Minibinder substitutions against a TetR C-terminal domain-like protein, worked through one at a time

The target is a tetracyclin repressor-like C-terminal domain-containing protein from Verrucomicrobiota bacterium.

Target sequence: MDALFSPTIPPLERFDRYFDHVRDRLAELQRECGSILGCPLLSIGSEVSTQDKVVRDTVDRIFDRKIKYFESAIQDAHAQGLIEAPDPQAKAKTLFACYHGTLAQARIQNDLELLRNFKEIAMDVLGAKPAVTALS
Starting binder, 92 residues: SESLARLRRYASILREESKSSPLLDYDEFAELLLAIVDSFSDLLSDEDERQFRRIARKLRRASRRSGSPDAFDREIIEEAAALFFRFAFGIR

Backbone model:
Amino acid sequence: MDALFSPTIPPLERFDRYFDHVRDRLAELQRECGSILGCPLLSIGSEVSTQDKVVRDTVDRIFDRKIKYFESAIQDAHAQGLIEAPDPQAKAKTLFACYHGTLAQARIQNDLELLRNFKEIAMDVLGAKPAVTALS
Amino acid sequence: SESLARLRRYASILREESKSSPLLDYDEFAELLLAIVDSFSDLLSDEDERQFRRIARKLRRASRRSGSPDAFDREIIEEAAALFFRFAFGIR
């Protein structure tokens, strides 16, 4: 995430780069393995984390750090007038949840199209202004 | 036991889903692996724990080199997952 979310990159482009990177990597793995792979953090965290406090807390800390990358980009986009996000943390949590839900659905259906469509969904969640959405 | 069954589920998840996943950095993988080791230390010998900590250091070194996984980086992830799987299913 560090290289993709560099503060020298325009904030909405950070999201585009990240979503493209993940989609392209999962497409490569699908060609090699026949299926879209899940997120190990989500799989471990949701399956048994209520039984293992140390593992649960670790997954939660890792997710918190990932959400902070989203939040930082949202804060910058809001400061630049590209989106309306008076609560960047809440927006980051919402976008993160939507993204992981989409990844889970894409894995279940073995369907990369859900990931290709996510960029439009992400811009709607972010509240991006029309001039930015023309780049889709 | 219940603990062993959970350890085996974690090992299976990591083996299946860690194939150079873009959703889990090397540093995050090392952190998760060590958390599992700490949670299940009663099932591990001192030698097993040393091997897991050695693999965690390899993952952290790969994280400092940074960038996208390649064939070399993929081997480190597969080695860590295979080691964990072997210990989880090698425990009697």

Every structure here is a computed model, and every effect on binding is a computational estimate of the interface, not a lab measurement.

1. The first design is K19R, in the loop after helix 1 of the binder. Following K19R, binding to the target is predicted to be unaltered. K19 only grazes the target's R25, L29, C33 and L37, while R19 settles against C33. Both side chains are long and positively charged, which probably explains why so little changes. The starting binder stays the baseline.

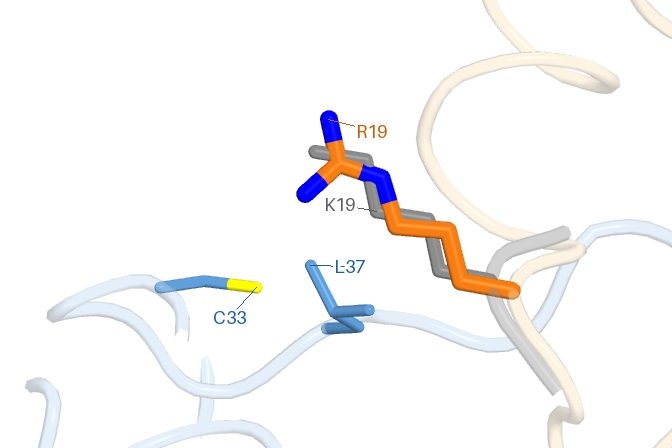
Close-up of K19R, with the old side chain in gray, the new one in orange and the target's C33 and L37 in blue. Throughout, dashed lines are the polar contacts of just the one model drawn; the text follows the consensus of the predictions, so the two can differ.

2. Next is L43R, on helix 2 of the binder. Tried L43R; binding to the target holds steady, per model. Neither L43 nor R43 has a lasting contact with the target, so a swap from greasy to charged has little to act on here. The binder's S39 does pick up an H-bond to the target's D52, with no visible benefit. The baseline is unchanged.

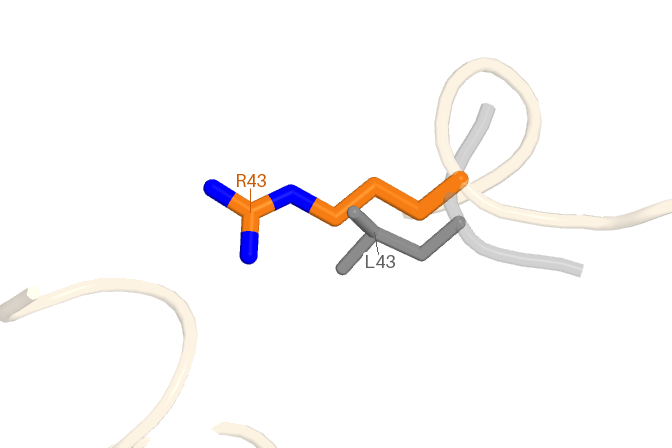
Close-up of L43R, with no target residue near enough to be drawn.

3. E28D shortens an acidic side chain on helix 2. I'd call E28D neutral for binding the target, as far as the model can tell. E28 rests on the target's I62 and forms a salt bridge with K66. D28 keeps both and adds a salt bridge with R65. Nearby, the binder's S20 trades a backbone H-bond to R25 for a side-chain H-bond to the backbone of G38, and P22 loses L26. The negative charge is retained, which likely matters more than the length. The baseline stays as it was.

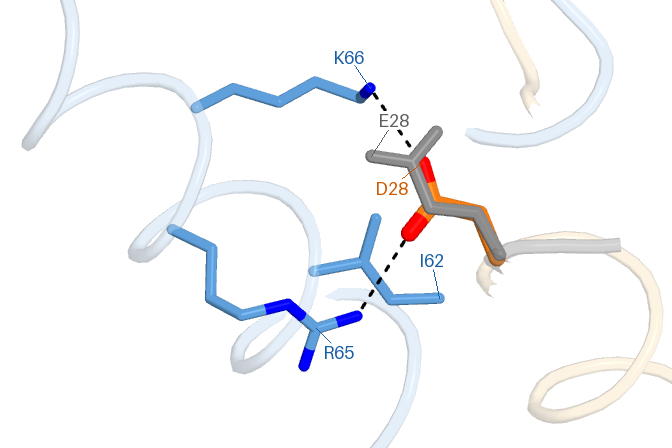
Close-up of E28D beside the target's I62, R65 and K66.

4. A35G removes a methyl group from helix 2, where the binder faces the target's T58. The entry for A35G lists its predicted effect on binding as favorable. A35 sits against T58; G35 has only light contact with V54, V55 and T58. Around it, S20 gains L37 and an H-bond to the backbone of G38 but gives up its backbone H-bond to R25. S39 now meets V54, and E31 lets go of T58. My inference is that a smaller residue suits a close approach between the chains, though glycine generally makes a helix less stable. This design becomes the baseline, so G35 is carried forward.

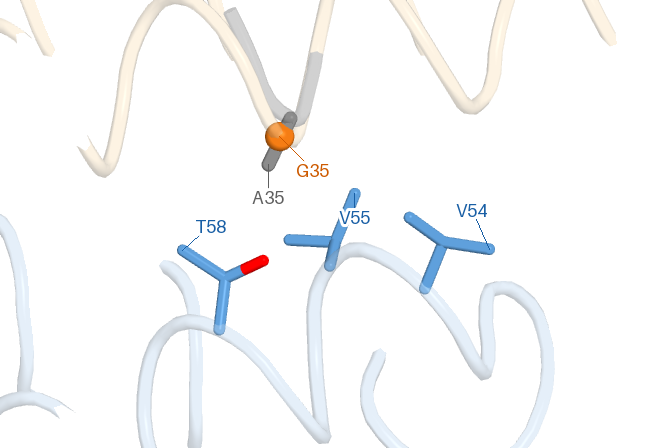
Close-up of A35G beside the target's V54, V55 and T58.

5. L23T is in the binder's loop between helices 1 and 2. With L23T, predicted binding weakens. L23 lies against the target's V22 and C39, and its backbone H-bonds to K66. T23 keeps C39 but loses both V22 and that H-bond, while the binder's E28 gains contact with K66. Threonine is smaller and more polar than leucine, so it probably fills this greasy spot less well. The baseline keeps L23.

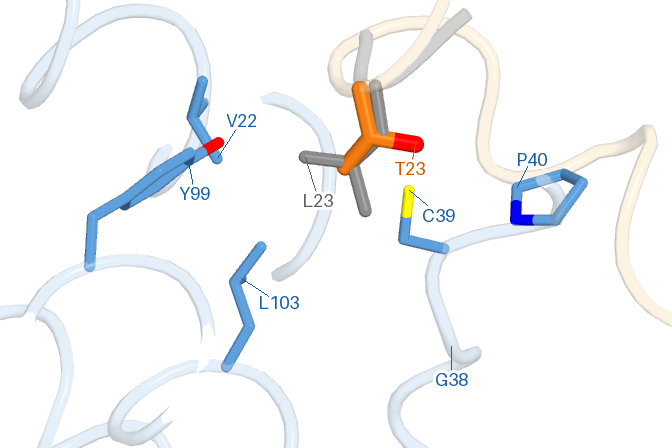
Close-up of L23T beside the target's V22, G38, C39, P40, Y99 and L103.

6. S68T is in a loop ahead of helix 4. Following S68T, binding to the target is expected to be unaltered. Neither S68 nor T68 has a steady contact with the target, and the two side chains are alike in polarity and close in size. The one recorded change is elsewhere: S20 no longer touches the target's L37. The baseline stays.

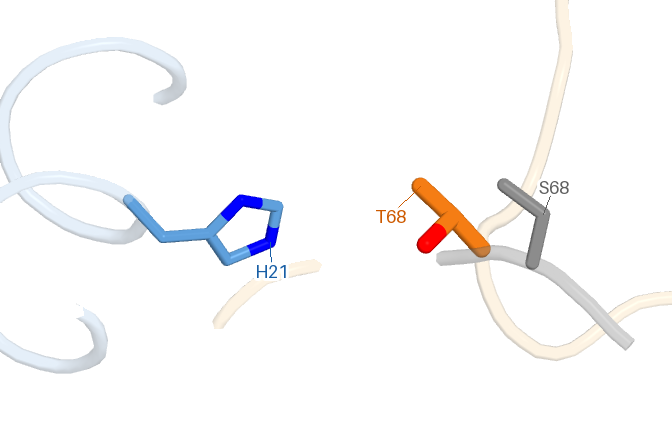
Close-up of S68T, with the old binder laid onto the new pose and the target's H21 drawn.

7. E17H replaces an acid on helix 1 of the binder. Tried E17H; binding to the target drops, per model. E17 touches the target's G38 and P40, H-bonds to S43 and forms a salt bridge with R107. H17 lies against L37, C39 and P40 instead, with neither the H-bond nor the salt bridge. S20 also loses its H-bond to the backbone of G38. Losing the negative charge opposite R107 is the likeliest reason. The baseline keeps E17.

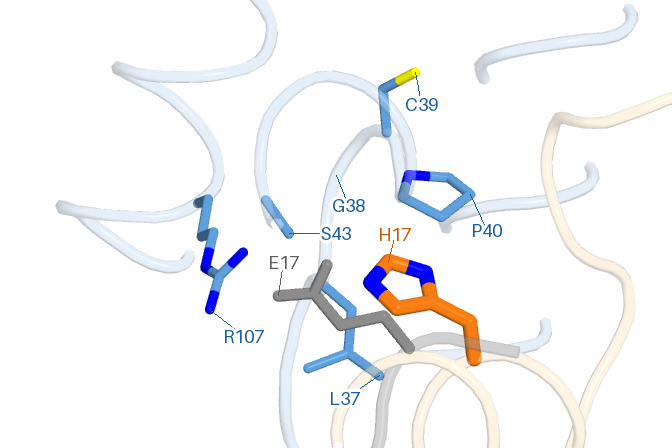
Close-up of E17H beside the target's L37, G38, C39, P40, S43 and R107.

8. F40Y adds a hydroxyl to an aromatic ring on helix 2. I'd call F40Y a loser for binding the target, on the model's prediction. F40 sits against the target's D52; Y40 does too, and adds an H-bond to it. The binder's S39 also gains an H-bond to D52. Meanwhile the binder's R6 loses its contacts with Q51 and D52, salt bridge included, and moves to V48. A plausible reading is that the new H-bonds don't repay the lost charge pairing. The baseline keeps F40.

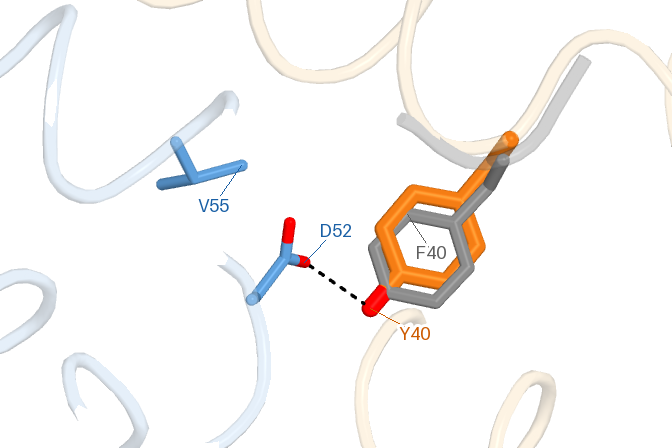
Close-up of F40Y beside the target's D52 and V55.

9. L32Y puts a large aromatic on helix 2, at a position facing the target's L41. The entry for L32Y lists its predicted effect on binding as unfavorable, by a large margin. L32 touches L41 alone, whereas Y32 reaches P40, L41 and I44 and H-bonds to the backbone of P40. Its neighbors pay: R6 and Y10 lose contact with D52, and I36 loses V55. Tyrosine's bulk probably disturbs the surrounding fit, despite its own richer contacts. The baseline keeps L32.

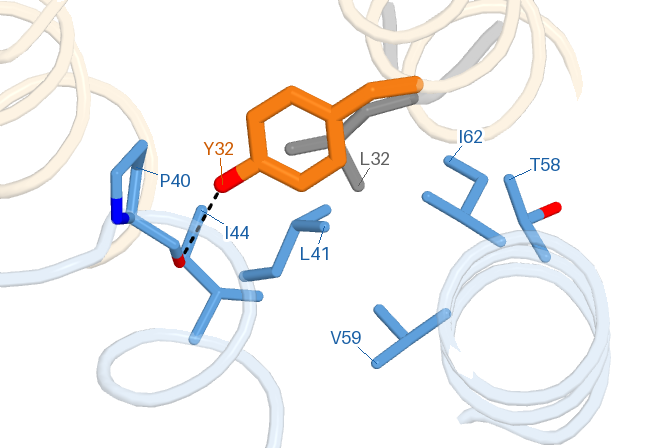
Close-up of L32Y beside the target's P40, L41, I44, T58, V59 and I62.

10. G35W places the largest natural side chain at the glycine now in the baseline. With G35W, predicted binding weakens badly. G35 lies lightly against the target's V54, V55 and T58. For W35 the model can't settle on a reliable placement, so there are no new contacts worth reading. The size of the indole is the obvious suspect at a position this close to the target. The baseline keeps G35.

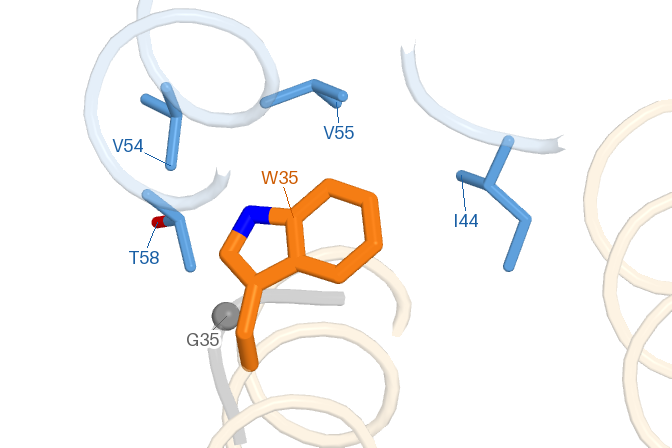
Close-up of G35W beside the target's I44, V54, V55 and T58.

11. E31K reverses a charge on helix 2. Following E31K, binding to the target is predicted to be reduced. E31 forms salt bridges with the target's R61 and R65 and rests on I62. K31 still rests on I62, but its positive charge now sits near that of R65. L32 gains I44, and S39 loses V54. Swapping attraction for repulsion is the likely cause. The baseline keeps E31.

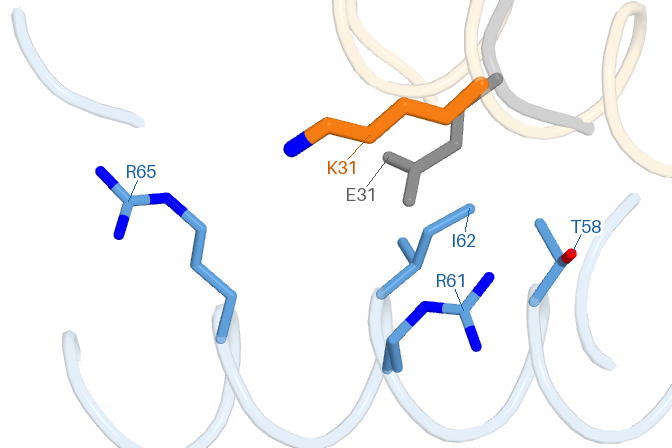
Close-up of E31K beside the target's T58, R61, I62 and R65.

12. K19Y returns to the loop after helix 1. Tried K19Y; binding to the target drops, per model. In the current baseline K19 touches the target's L37, while Y19 has no steady contact. S20 loses L37 as well, and the binder's D25 gains an H-bond to the backbone of M1. Tyrosine lacks lysine's positive charge and flexible chain, which may be why it finds no place here. The baseline keeps K19.

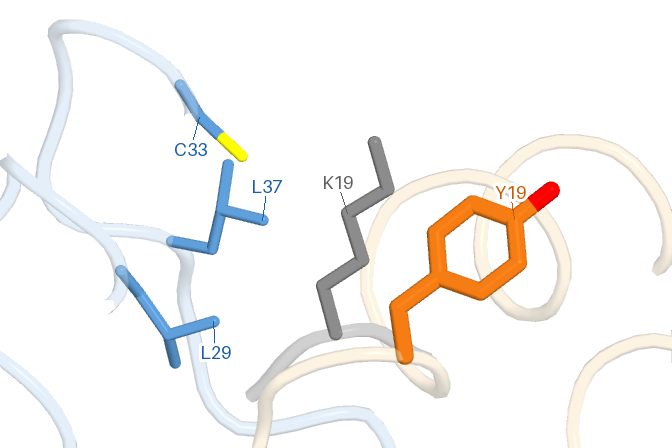
Close-up of K19Y beside the target's L29, C33 and L37.

13. P69G is in the loop ahead of helix 4. I'd call P69G a loser for binding the target, again as a prediction. P69 only brushes the target's A3 and H21, and G69 has no steady contact at all. That is a small loss of contact for a plain drop. Glycine is far more flexible than proline, so a looser loop may contribute, but the contacts don't show it. The baseline keeps P69.

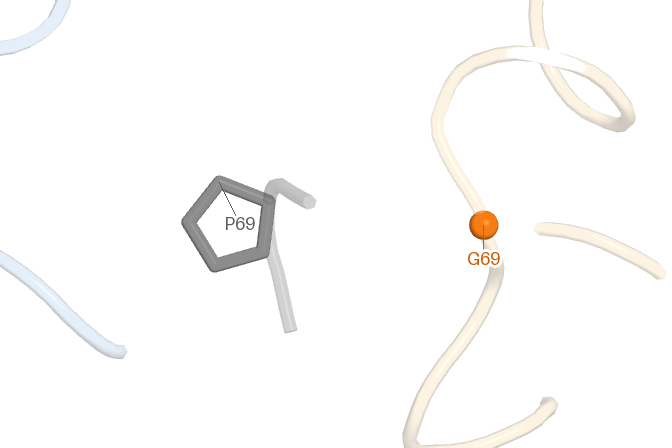
Close-up of P69G, with the old binder laid onto the new pose and no target residue near enough to be drawn.

14. L32P puts a proline within helix 2. The entry for L32P lists its predicted effect on binding as unfavorable, and strongly so. L32 touches the target's L41; P32 gets no dependable placement in the model, so its contacts can't be compared. Proline commonly disrupts helices, which is the probable trouble. The baseline keeps L32.

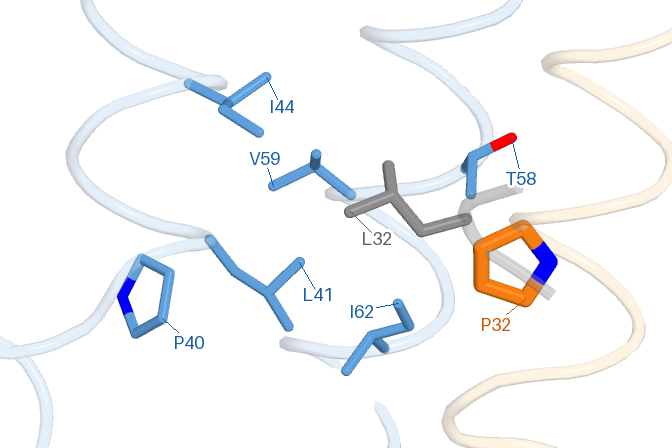
Close-up of L32P beside the target's P40, L41, I44, T58, V59 and I62.

15. L23R puts a long, charged side chain in the loop between helices 1 and 2. With L23R, predicted binding weakens sharply. L23 touches the target's V22 and C39. R23 leaves both for Y18 and, though its backbone H-bond to K66 survives, its charge ends up near that of K66. New contacts from S21 to P40, E31 to T58 and L32 to I44 don't offset this. Lost greasy contact plus like charges would account for the drop. The baseline keeps L23.

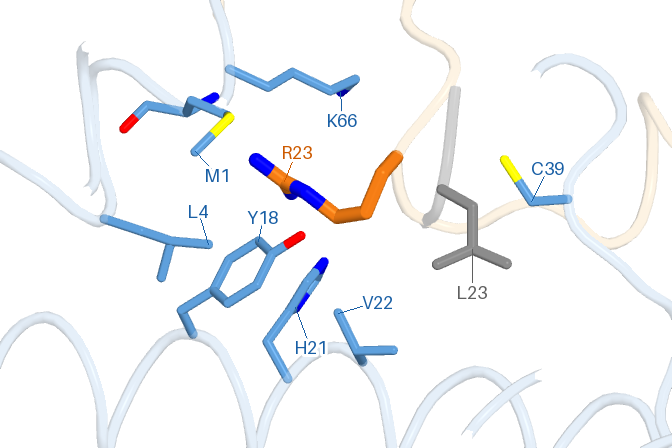
Close-up of L23R beside the target's M1, L4, Y18, H21, V22, C39 and K66.

16. E16I swaps an acid for a greasy residue on helix 1. Following E16I, binding to the target is modelled as reduced. Both E16 and I16 make only slight contact with the target's L37, and the sole other change is that S20 loses L37. The contacts don't really explain this result. The baseline keeps E16.

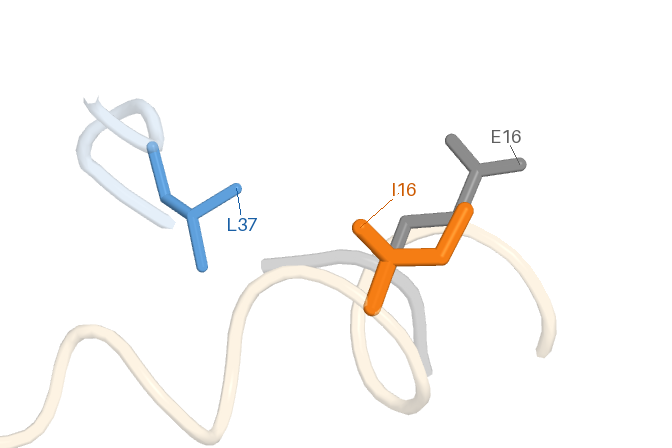
Close-up of E16I beside the target's L37.

17. S20F places an aromatic in the loop after helix 1. Tried S20F; binding to the target drops, per model. S20 touches the target's L37 and H-bonds to the backbone of G38. F20 gives up both, resting on L29 with a backbone H-bond to R25. The binder's R74 also moves out of range of R25, a like charge. Phenylalanine can't replace serine's side-chain H-bond, a likely part of the cost. The baseline keeps S20.

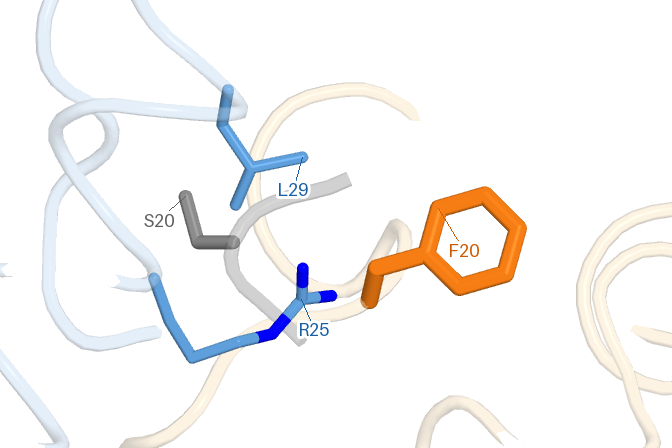
Close-up of S20F, with the old binder laid onto the new pose and the target's R25 and L29 drawn.

18. S39G trims helix 2 near the target's V54. I'd call S39G a winner for binding the target, as a prediction. S39 rests on V54, and G39 makes only slight contact there. The binder's Y10 gains an H-bond to the backbone of S49, while R6 loses Q51 and S20 loses L37. As a guess, the smaller residue lets this stretch sit more comfortably, with Y10's new H-bond helping. This design becomes the baseline, with G39 joining G35.

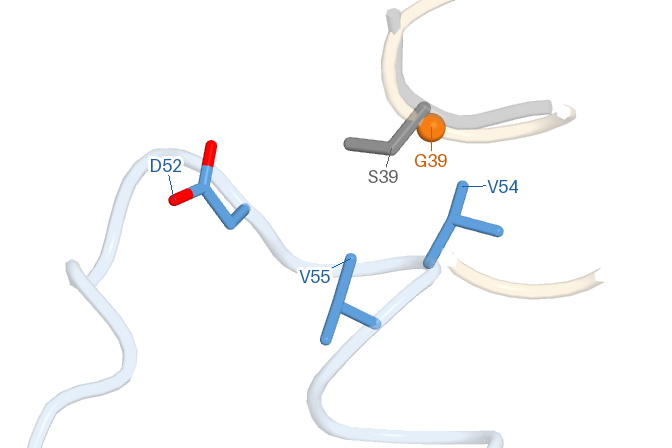
Close-up of S39G beside the target's D52, V54 and V55.

The best design overall is therefore the starting binder with A35G and S39G, and its predicted gain over the start is large.

Final binder: SESLARLRRYASILREESKSSPLLDYDEFAELLLGIVDGFSDLLSDEDERQFRRIARKLRRASRRSGSPDAFDREIIEEAAALFFRFAFGIR

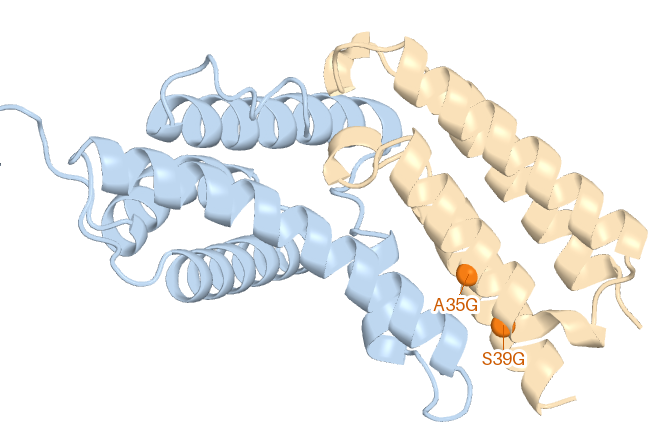
The whole final complex, with the target in pale blue, the binder in pale orange and the side chains that differ from the start as orange spheres.

What does this target want from a binder? The predictions favor acids opposite its basic residues: E17 for R107, E31 for R61 and R65, and E or D at 28 for K66. Histidine at 17 and lysine at 31 both do worse. On the other side, the binder's R6 pairs with D52 and Y10 H-bonds to it; neither was substituted, so their value is inferred from contacts and from the drop when F40Y costs R6 that pairing.

Greasy side chains suit the middle. Leucine is preferred at 23 over threonine or arginine, and at 32 over tyrosine or proline. I13, L14 and L24 also line greasy parts of the target, but they are untested.

Where helix 2 passes V54, V55 and T58, small is favored: glycine at 35 and 39, and certainly no tryptophan at 35. In the loop, position 19 accepts lysine or arginine but not tyrosine, and serine beats phenylalanine at 20. Avoid reversed charges, bulk in tight spots and proline within helix 2. And don't judge a design by contact gains alone: L32Y and F40Y both gain H-bonds and are still predicted to bind less well.